# Designing a minibinder against a HicA family toxin

The target, a type II toxin-antitoxin system HicA family toxin from Brevibacterium aurantiacum: MKPQKSKDVKKFIKSQGWTFIRQGRGSHELWGNPETGVKAPIPFGHKEISAGVLEEIEKLLPTNVPKEWK

The starting design, a helical minibinder of 94 residues: SLEEQLDDAFTDFQFLLFDLVQKEPKNPEVRKVAIRVIHAIGPALSDGSVSPRTLIRMLRKAVKFFKKNAKDKKVVAKIAKTLKKVEAIWKRIQ

Backbone model:
């Protein structure tokens, strides 16, 4: 898994049915998918999202992340 | 500020809608309306793309719909109370 720009990660999870909920502490924003009820803090205050965070996000998706991220 | 209080109240409303969706697993029409409203609130709070007046109009229609069609009366009561809070703050801003 390669780091990805925060704007690209936001665009992707929006396509998966996620929406912004509120600003979290520090660099984190709370996002969630209302269909599944999943919510997660994501460090979107950084320019890039780390490989480890992307692996955790992928576990919360009904599909895989784009092949280009791997 | 009153604007921050309004944003917090919209966030509270959104959180209750997440709860409503989870508590109505066999109610596709309530789930559909709640999800639509959640997706309207999120962008408005993030970037101001939707005005408070437009959001409140949508929320009023949604609460009427939930009172008629949702089974979980406790969650709907909390949602209706939060709408009253949103409306009270908005009146003070105007």
């Amino acid at each position: 898994m390669k780091p990805q720009k925060s704007k690209d990660v936001k665009k992707f999870i929006k396509s998966q049915g996620w929406t912004f909920i509120r600003q979290g502490r520090g660099s984190h924003e709370l996002w969630g998918n209302p269909e599944t009820g999943v919510k997660a803090p994501i460090p979107f205050g950084h320019k890039e999202i780390s490989a480890g965070v992307l692996e955790e996000i992928e576990k919360l998706l009904p599909t895989n992340v784009p092949k280009e991220w791997k | 500020s009153l604007e921050e209080q309004l944003d917090d109240a919209f966030t509270d409303f959104q959180f209750l809608l997440f709860d409503l969706v989870q508590k109505e697993p066999k109610n596709p029409e309530v789930r559909k309306v709640a999800i639509r409203v959640i997706h309207a609130i999120g962008p408005a709070l993030s970037d101001g793309s939707v005005s408070p007046r437009t959001l409140i109009r949508m929320l009023r229609k949604a609460v009427k719909f939930f009172k008629k069609n949702a089974k979980d009366k406790k969650v709907v009561a909390k949602i209706a109370k939060t709408l009253k809070k949103v409306e009270a703050i908005w009146k003070r801003i105007q």

The site combines target strands, carrying T19, F20, I21, R22 and K39, with a loop carrying P34 and E35. Binder helix 1 lies mainly against the strands, while helix 2 reaches the loop and the target's T19 and F20. All mutations are in the binder. Every structure here is a prediction, and every outcome is inferred from those predictions rather than measured.

## Helix 1 and the target's strands

Q: What does F15E do to the starting design?

A: Predicted affinity is much higher. F15, in helix 1, lies against target I21, L30 and K39. Glutamate keeps the I21 contact and forms a salt bridge with target R22, while the binder's contacts with target N33 and G37 lapse. With arginine and lysine nearby, this spot probably suits an acid better than an aromatic ring. F15E is carried forward.

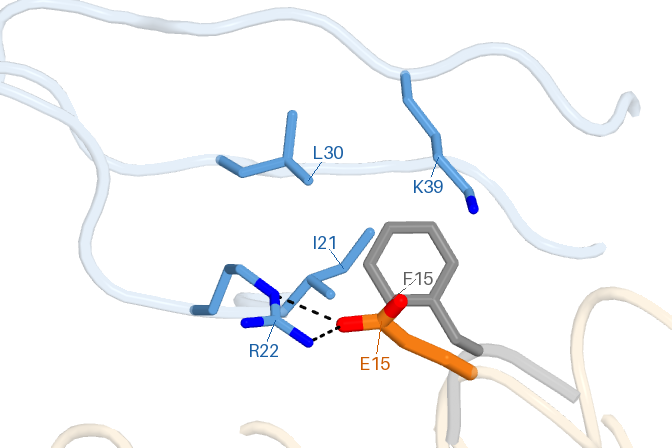
F15E beside target I21, R22, L30 and K39, with the old side chain gray, the new one orange and target residues blue. Only one of the repeated predictions is pictured each time, with dashes for its possible hydrogen bonds; the discussion ignores those that don't recur across predictions.

Q: One turn along the helix, what about F18S?

A: This design is far less likely to bind, by the model. F18 spans target I21, G32, P34 and K39, and with serine no reliable complex is predicted. A small hydroxyl side chain presumably cannot replace the ring's broad nonpolar surface.

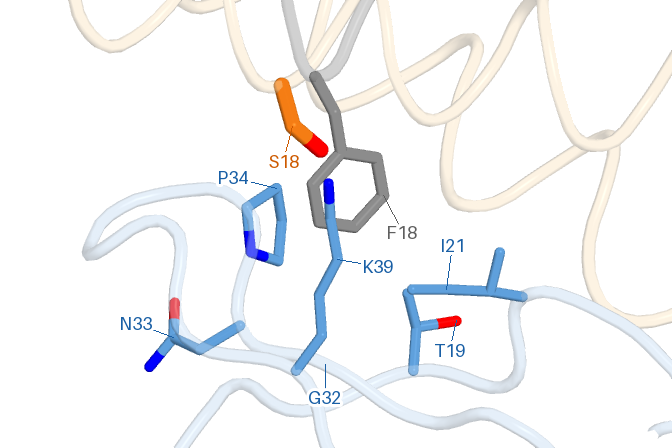
F18S near target I21, G32, P34 and K39.

Q: How does T11M fare?

A: Predicted affinity is about the same. Methionine rests against target R22, as threonine does. Binder D8 and D12 gain salt bridges to that arginine, but Q14 and Q22 lose hydrogen bonds to the target's backbone. These changes may cancel out, and T11 stays.

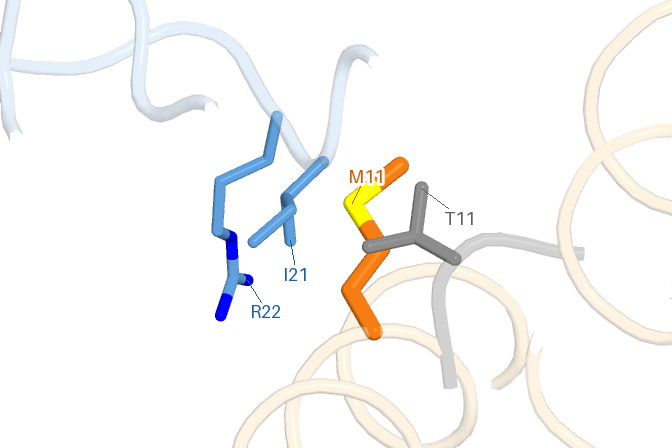
T11M beside target I21 and R22.

Q: What happens with Q14H/L45Y, one mutation in each contacting helix?

A: Predicted affinity is much lower. Q14 hydrogen-bonds to the backbone of target F20, whereas histidine only leans on target I21. Tyrosine fails to keep L45's contact with the F20 side chain, and binder S46 loses its contact too. Losing the hold on F20 is a plausible cause, but neither mutation can be blamed individually.

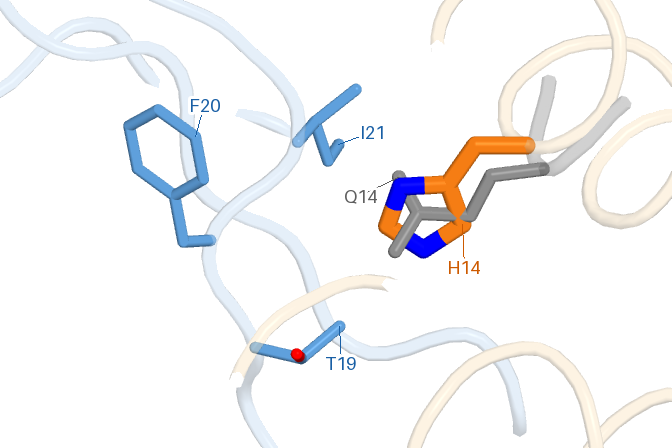
Q14H near target T19, F20 and I21.

Q: What if the acid at position 15 is shortened, with E15D?

A: The design is about as likely to bind, by the model. Aspartate gives up target I21 and R22 and forms a salt bridge with target K39 instead. This suggests that negative charge in this region matters more than any particular partner. E15 is retained.

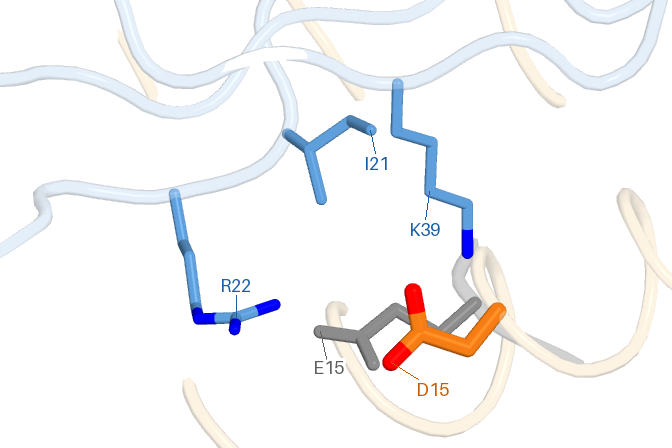
E15D among target I21, R22 and K39.

## Around target F20 and the P34 loop

Q: What comes of L45M in helix 2?

A: Predicted affinity is lower. Both side chains contact target F20, so the contacts alone do not explain the drop. Branched leucine may fit the ring more snugly than flexible methionine does.

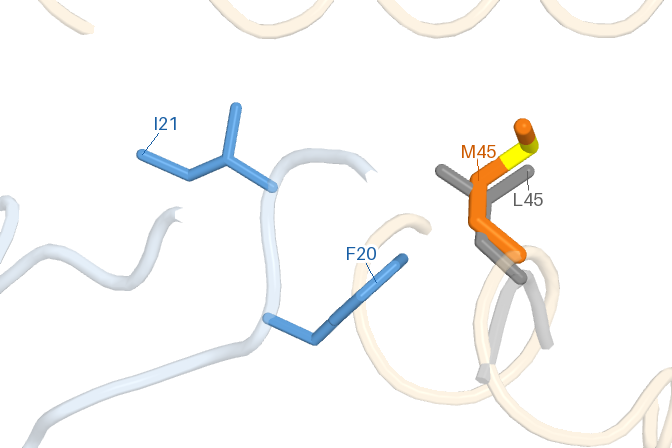
L45M beside target F20 and I21.

Q: How does the model respond to V21S?

A: It makes binding far less likely. V21, in helix 1, only grazes target P34, yet the serine variant has no dependable docked position. Valine may help seal the nonpolar patch around that proline, or support the binder's own helix packing.

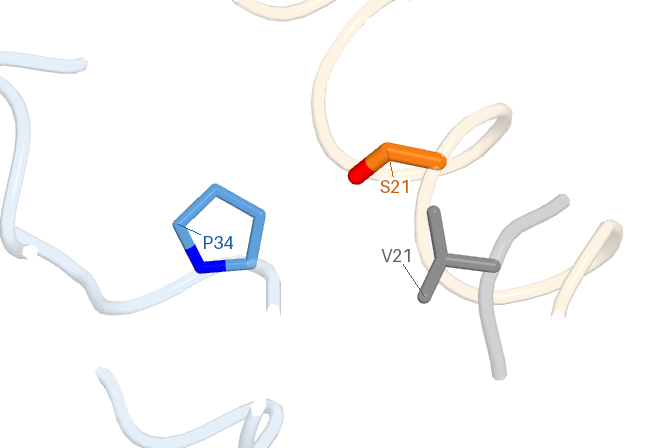
V21S near target P34.

Q: What is the effect of D12I/I38R?

A: Predicted affinity is much lower. D12, in helix 1, has no stable target contact, while I38, in helix 2, sits against target P34. The variant yields no convincing complex. Arginine could be a poor neighbour for a nonpolar proline ring, but losing the acid at position 12 may also contribute.

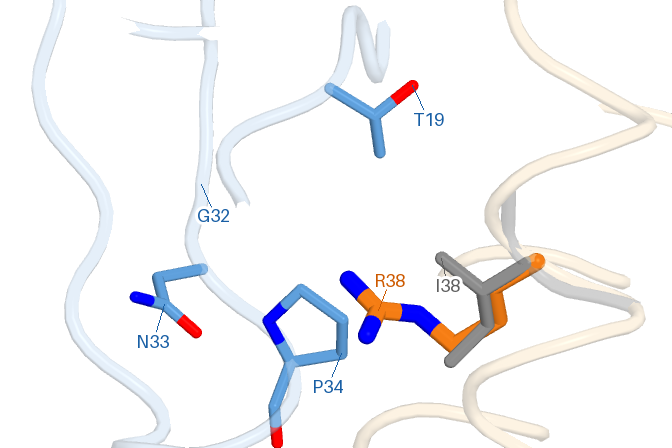
I38R near target T19, G32, N33 and P34, with the variant laid onto the earlier design's pose.

Q: And R31I, near the beginning of helix 2?

A: By the model, the binder is far less likely to bind. R31 hydrogen-bonds to the backbone of target E35, and with isoleucine the prediction settles on no clear binding arrangement. The lost bond need not be the cause: a nonpolar, beta-branched residue may suit this polar edge poorly or disturb the helix.

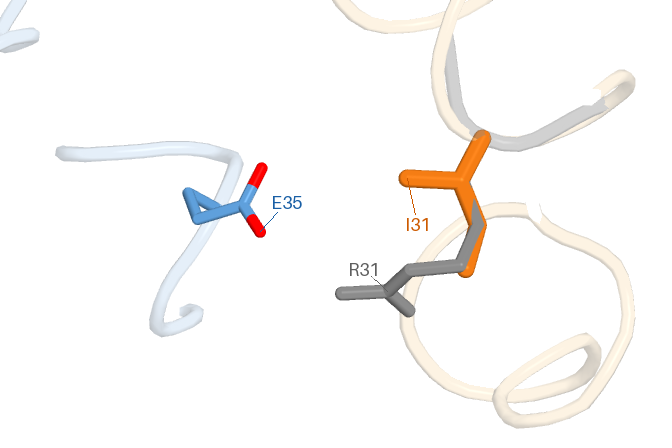
R31I near target E35, with the variant laid onto the earlier design's pose.

## The binder's body and its contact face

Q: Where does A44S/L59A lead?

A: To higher predicted affinity. Neither position, in helices 2 and 3 respectively, holds a target contact before or after, although binder Q22 regains its contact with target G37. A subtle adjustment of the helix bundle is possible, but the contacts offer little explanation, and the two effects cannot be separated. Both mutations join F15E in the best design so far.

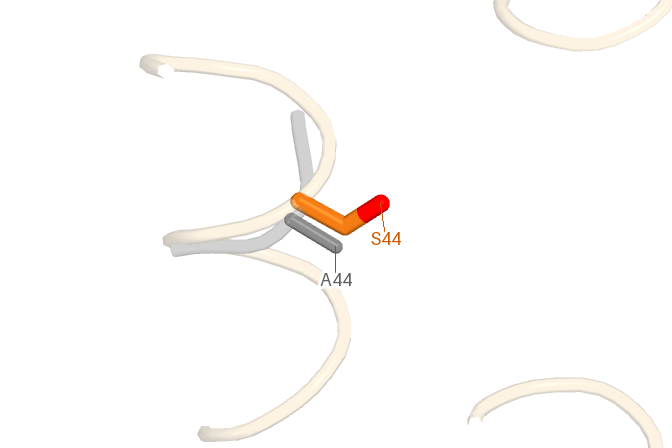
A44S, with no target residue close enough to be drawn.

Q: What follows from F18D/I38S?

A: Predicted affinity is much lower. Both original side chains contact target P34, and F18 also covers target I21, G32 and K39. The variant docks differently, with D18 hydrogen-bonding to target H28 and S38 to target E56. Small polar residues apparently cannot hold the original site, and their new bonds do not compensate.

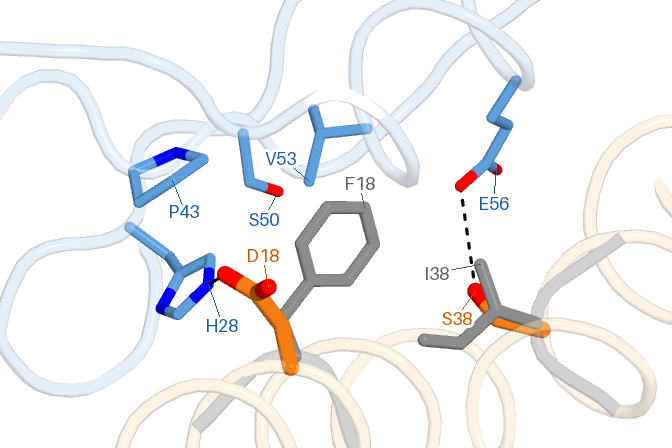
F18D/I38S near target H28, P43, S50, V53 and E56, with the old binder laid onto the new pose.

Q: Does V75L, in helix 4, change the prediction?

A: Predicted affinity is essentially unchanged. Neither valine nor the larger leucine engages the target, and the mutation is not kept.

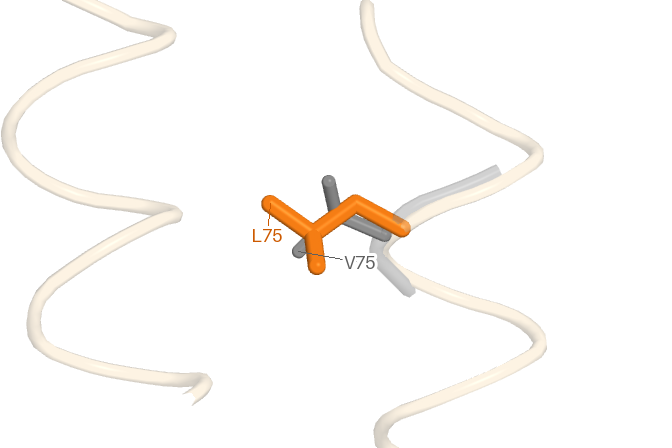
V75L, with no target residue near enough to show.

Q: What about removing a charge with E29A?

A: The model finds binding about equally likely. This helix 2 position has no steady partner on the target with either residue, so its charge seems to matter little. E29 stays.

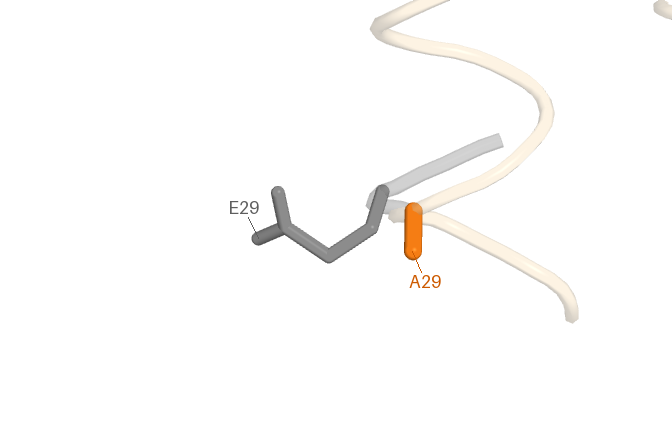
E29A, with no target residue within drawing range.

Q: How does I89V compare with the best design so far?

A: Predicted affinity holds level. The mutation trims one carbon from a helix 4 side chain that is off the interface before and after, and it is not adopted.

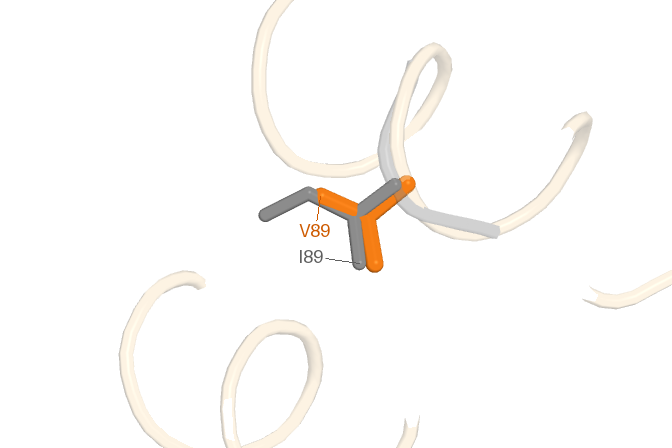
I89V, with no target residue close enough to appear.

## Helix 2 and the rim of the site

Q: What does P43D bring?

A: Higher predicted affinity. P43 merely brushes target T19, while aspartate forms a salt bridge with K14 on a target helix. Binder E15 loosens its contact with target I21, and binder H39 loses target P34. The new charge pair probably outweighs those losses, though removing a proline from helix 2 may also help. P43D is carried forward.

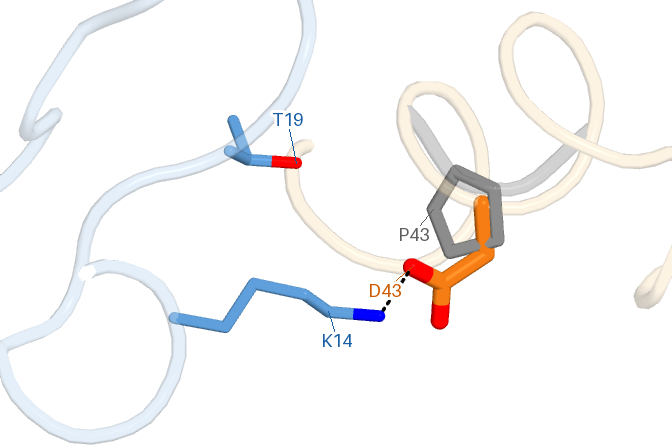
P43D beside target K14 and T19.

Q: Back at position 31, how does R31N fare?

A: Predicted affinity is about the same. R31 now makes both a backbone hydrogen bond and a salt bridge with target E35, and asparagine keeps neither. Those bonds therefore look dispensable, which suggests that the earlier drop has more to do with isoleucine itself. R31 is retained.

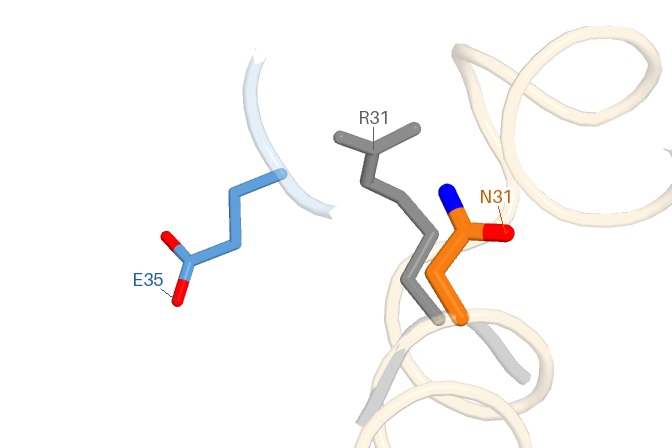
R31N near target E35.

Q: What happens when G42D puts a second acid beside D43?

A: The design is far less likely to bind, by the model. Either residue only skims target T19 and F20, but the surroundings change. Binder Q14 and L45 lose their hold on target F20, and D43 loses its salt bridge, while E15 and F18 pick up contacts elsewhere. Glycine probably allows a close approach that aspartate obstructs.

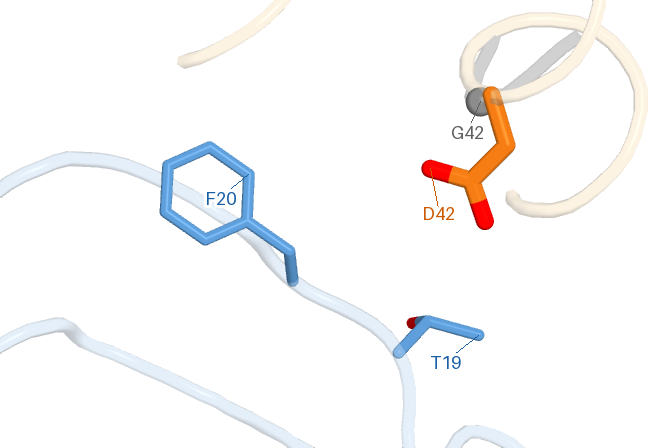
G42D near target T19 and F20, with the old binder laid onto the new pose.

Q: What if E15F/D43P restores two starting residues?

A: Predicted affinity is much lower. By this stage E15 has no steady salt bridge and only grazes target I21, whereas phenylalanine again covers target I21, L30 and K39. Proline gives up the salt bridge to target K14. The result agrees with the separate trials at these positions, and shows that extra packing need not improve a prediction.

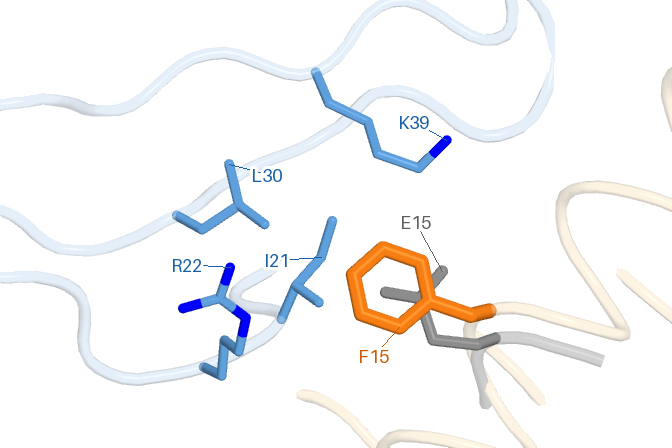
E15F among target I21, R22, L30 and K39.

Q: What does reversing a charge with R31E do?

A: It makes binding less likely, by the model. Arginine's hydrogen bond and salt bridge with target E35 give way to a glancing contact. Since asparagine loses those bonds at no evident cost, repulsion between the two glutamates is the likelier explanation.

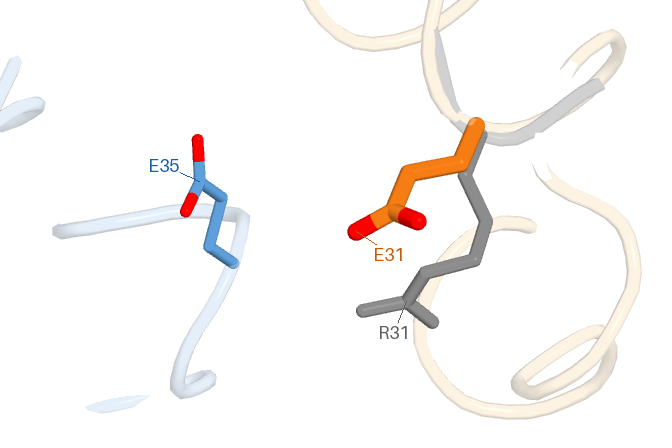
R31E near target E35.

## What this target wants from a binder

The best design overall carries F15E/P43D/A44S/L59A, with a confidently modelled interface and much higher predicted affinity than the start.

Its sequence: SLEEQLDDAFTDFQELLFDLVQKEPKNPEVRKVAIRVIHAIGDSLSDGSVSPRTLIRMARKAVKFFKKNAKDKKVVAKIAKTLKKVEAIWKRIQ

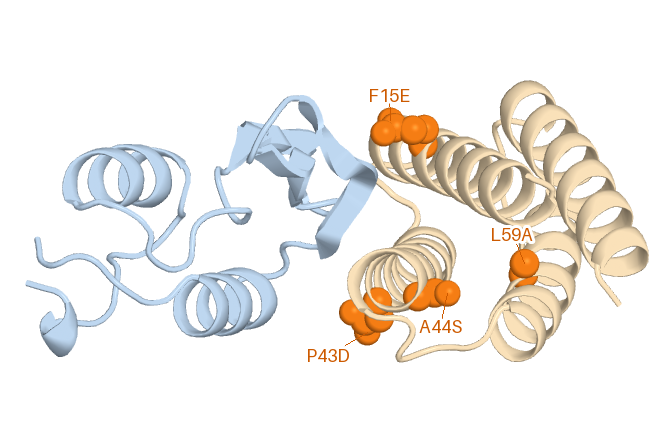
The whole final complex, with the target pale blue, the binder pale orange and side chains that differ from the start as orange spheres.

The predictions favor a nonpolar centre. Binder F18 covers target I21, G32, P34 and K39, with I35 and I38 also against P34 and V21 close by. Leucine at binder position 45 suits target F20 better than methionine, and glycine at 42 appears to leave room for a close fit. Binder Q14, Q22 and H39 add hydrogen bonds to the target's backbone, though these are not tested singly.

Around that centre, the predictions favor acids near the target's basic residues: glutamate or aspartate at binder position 15, near R22 and K39, and aspartate at 43, facing K14. Position 31, beside target E35, accepts arginine or asparagine. The A44S/L59A pair also helps in the model, for reasons that remain unclear.

The choices to avoid, by the model, are small polar residues at binder positions 18 and 21, phenylalanine at 15, aspartate at 42, and isoleucine or glutamate at 31.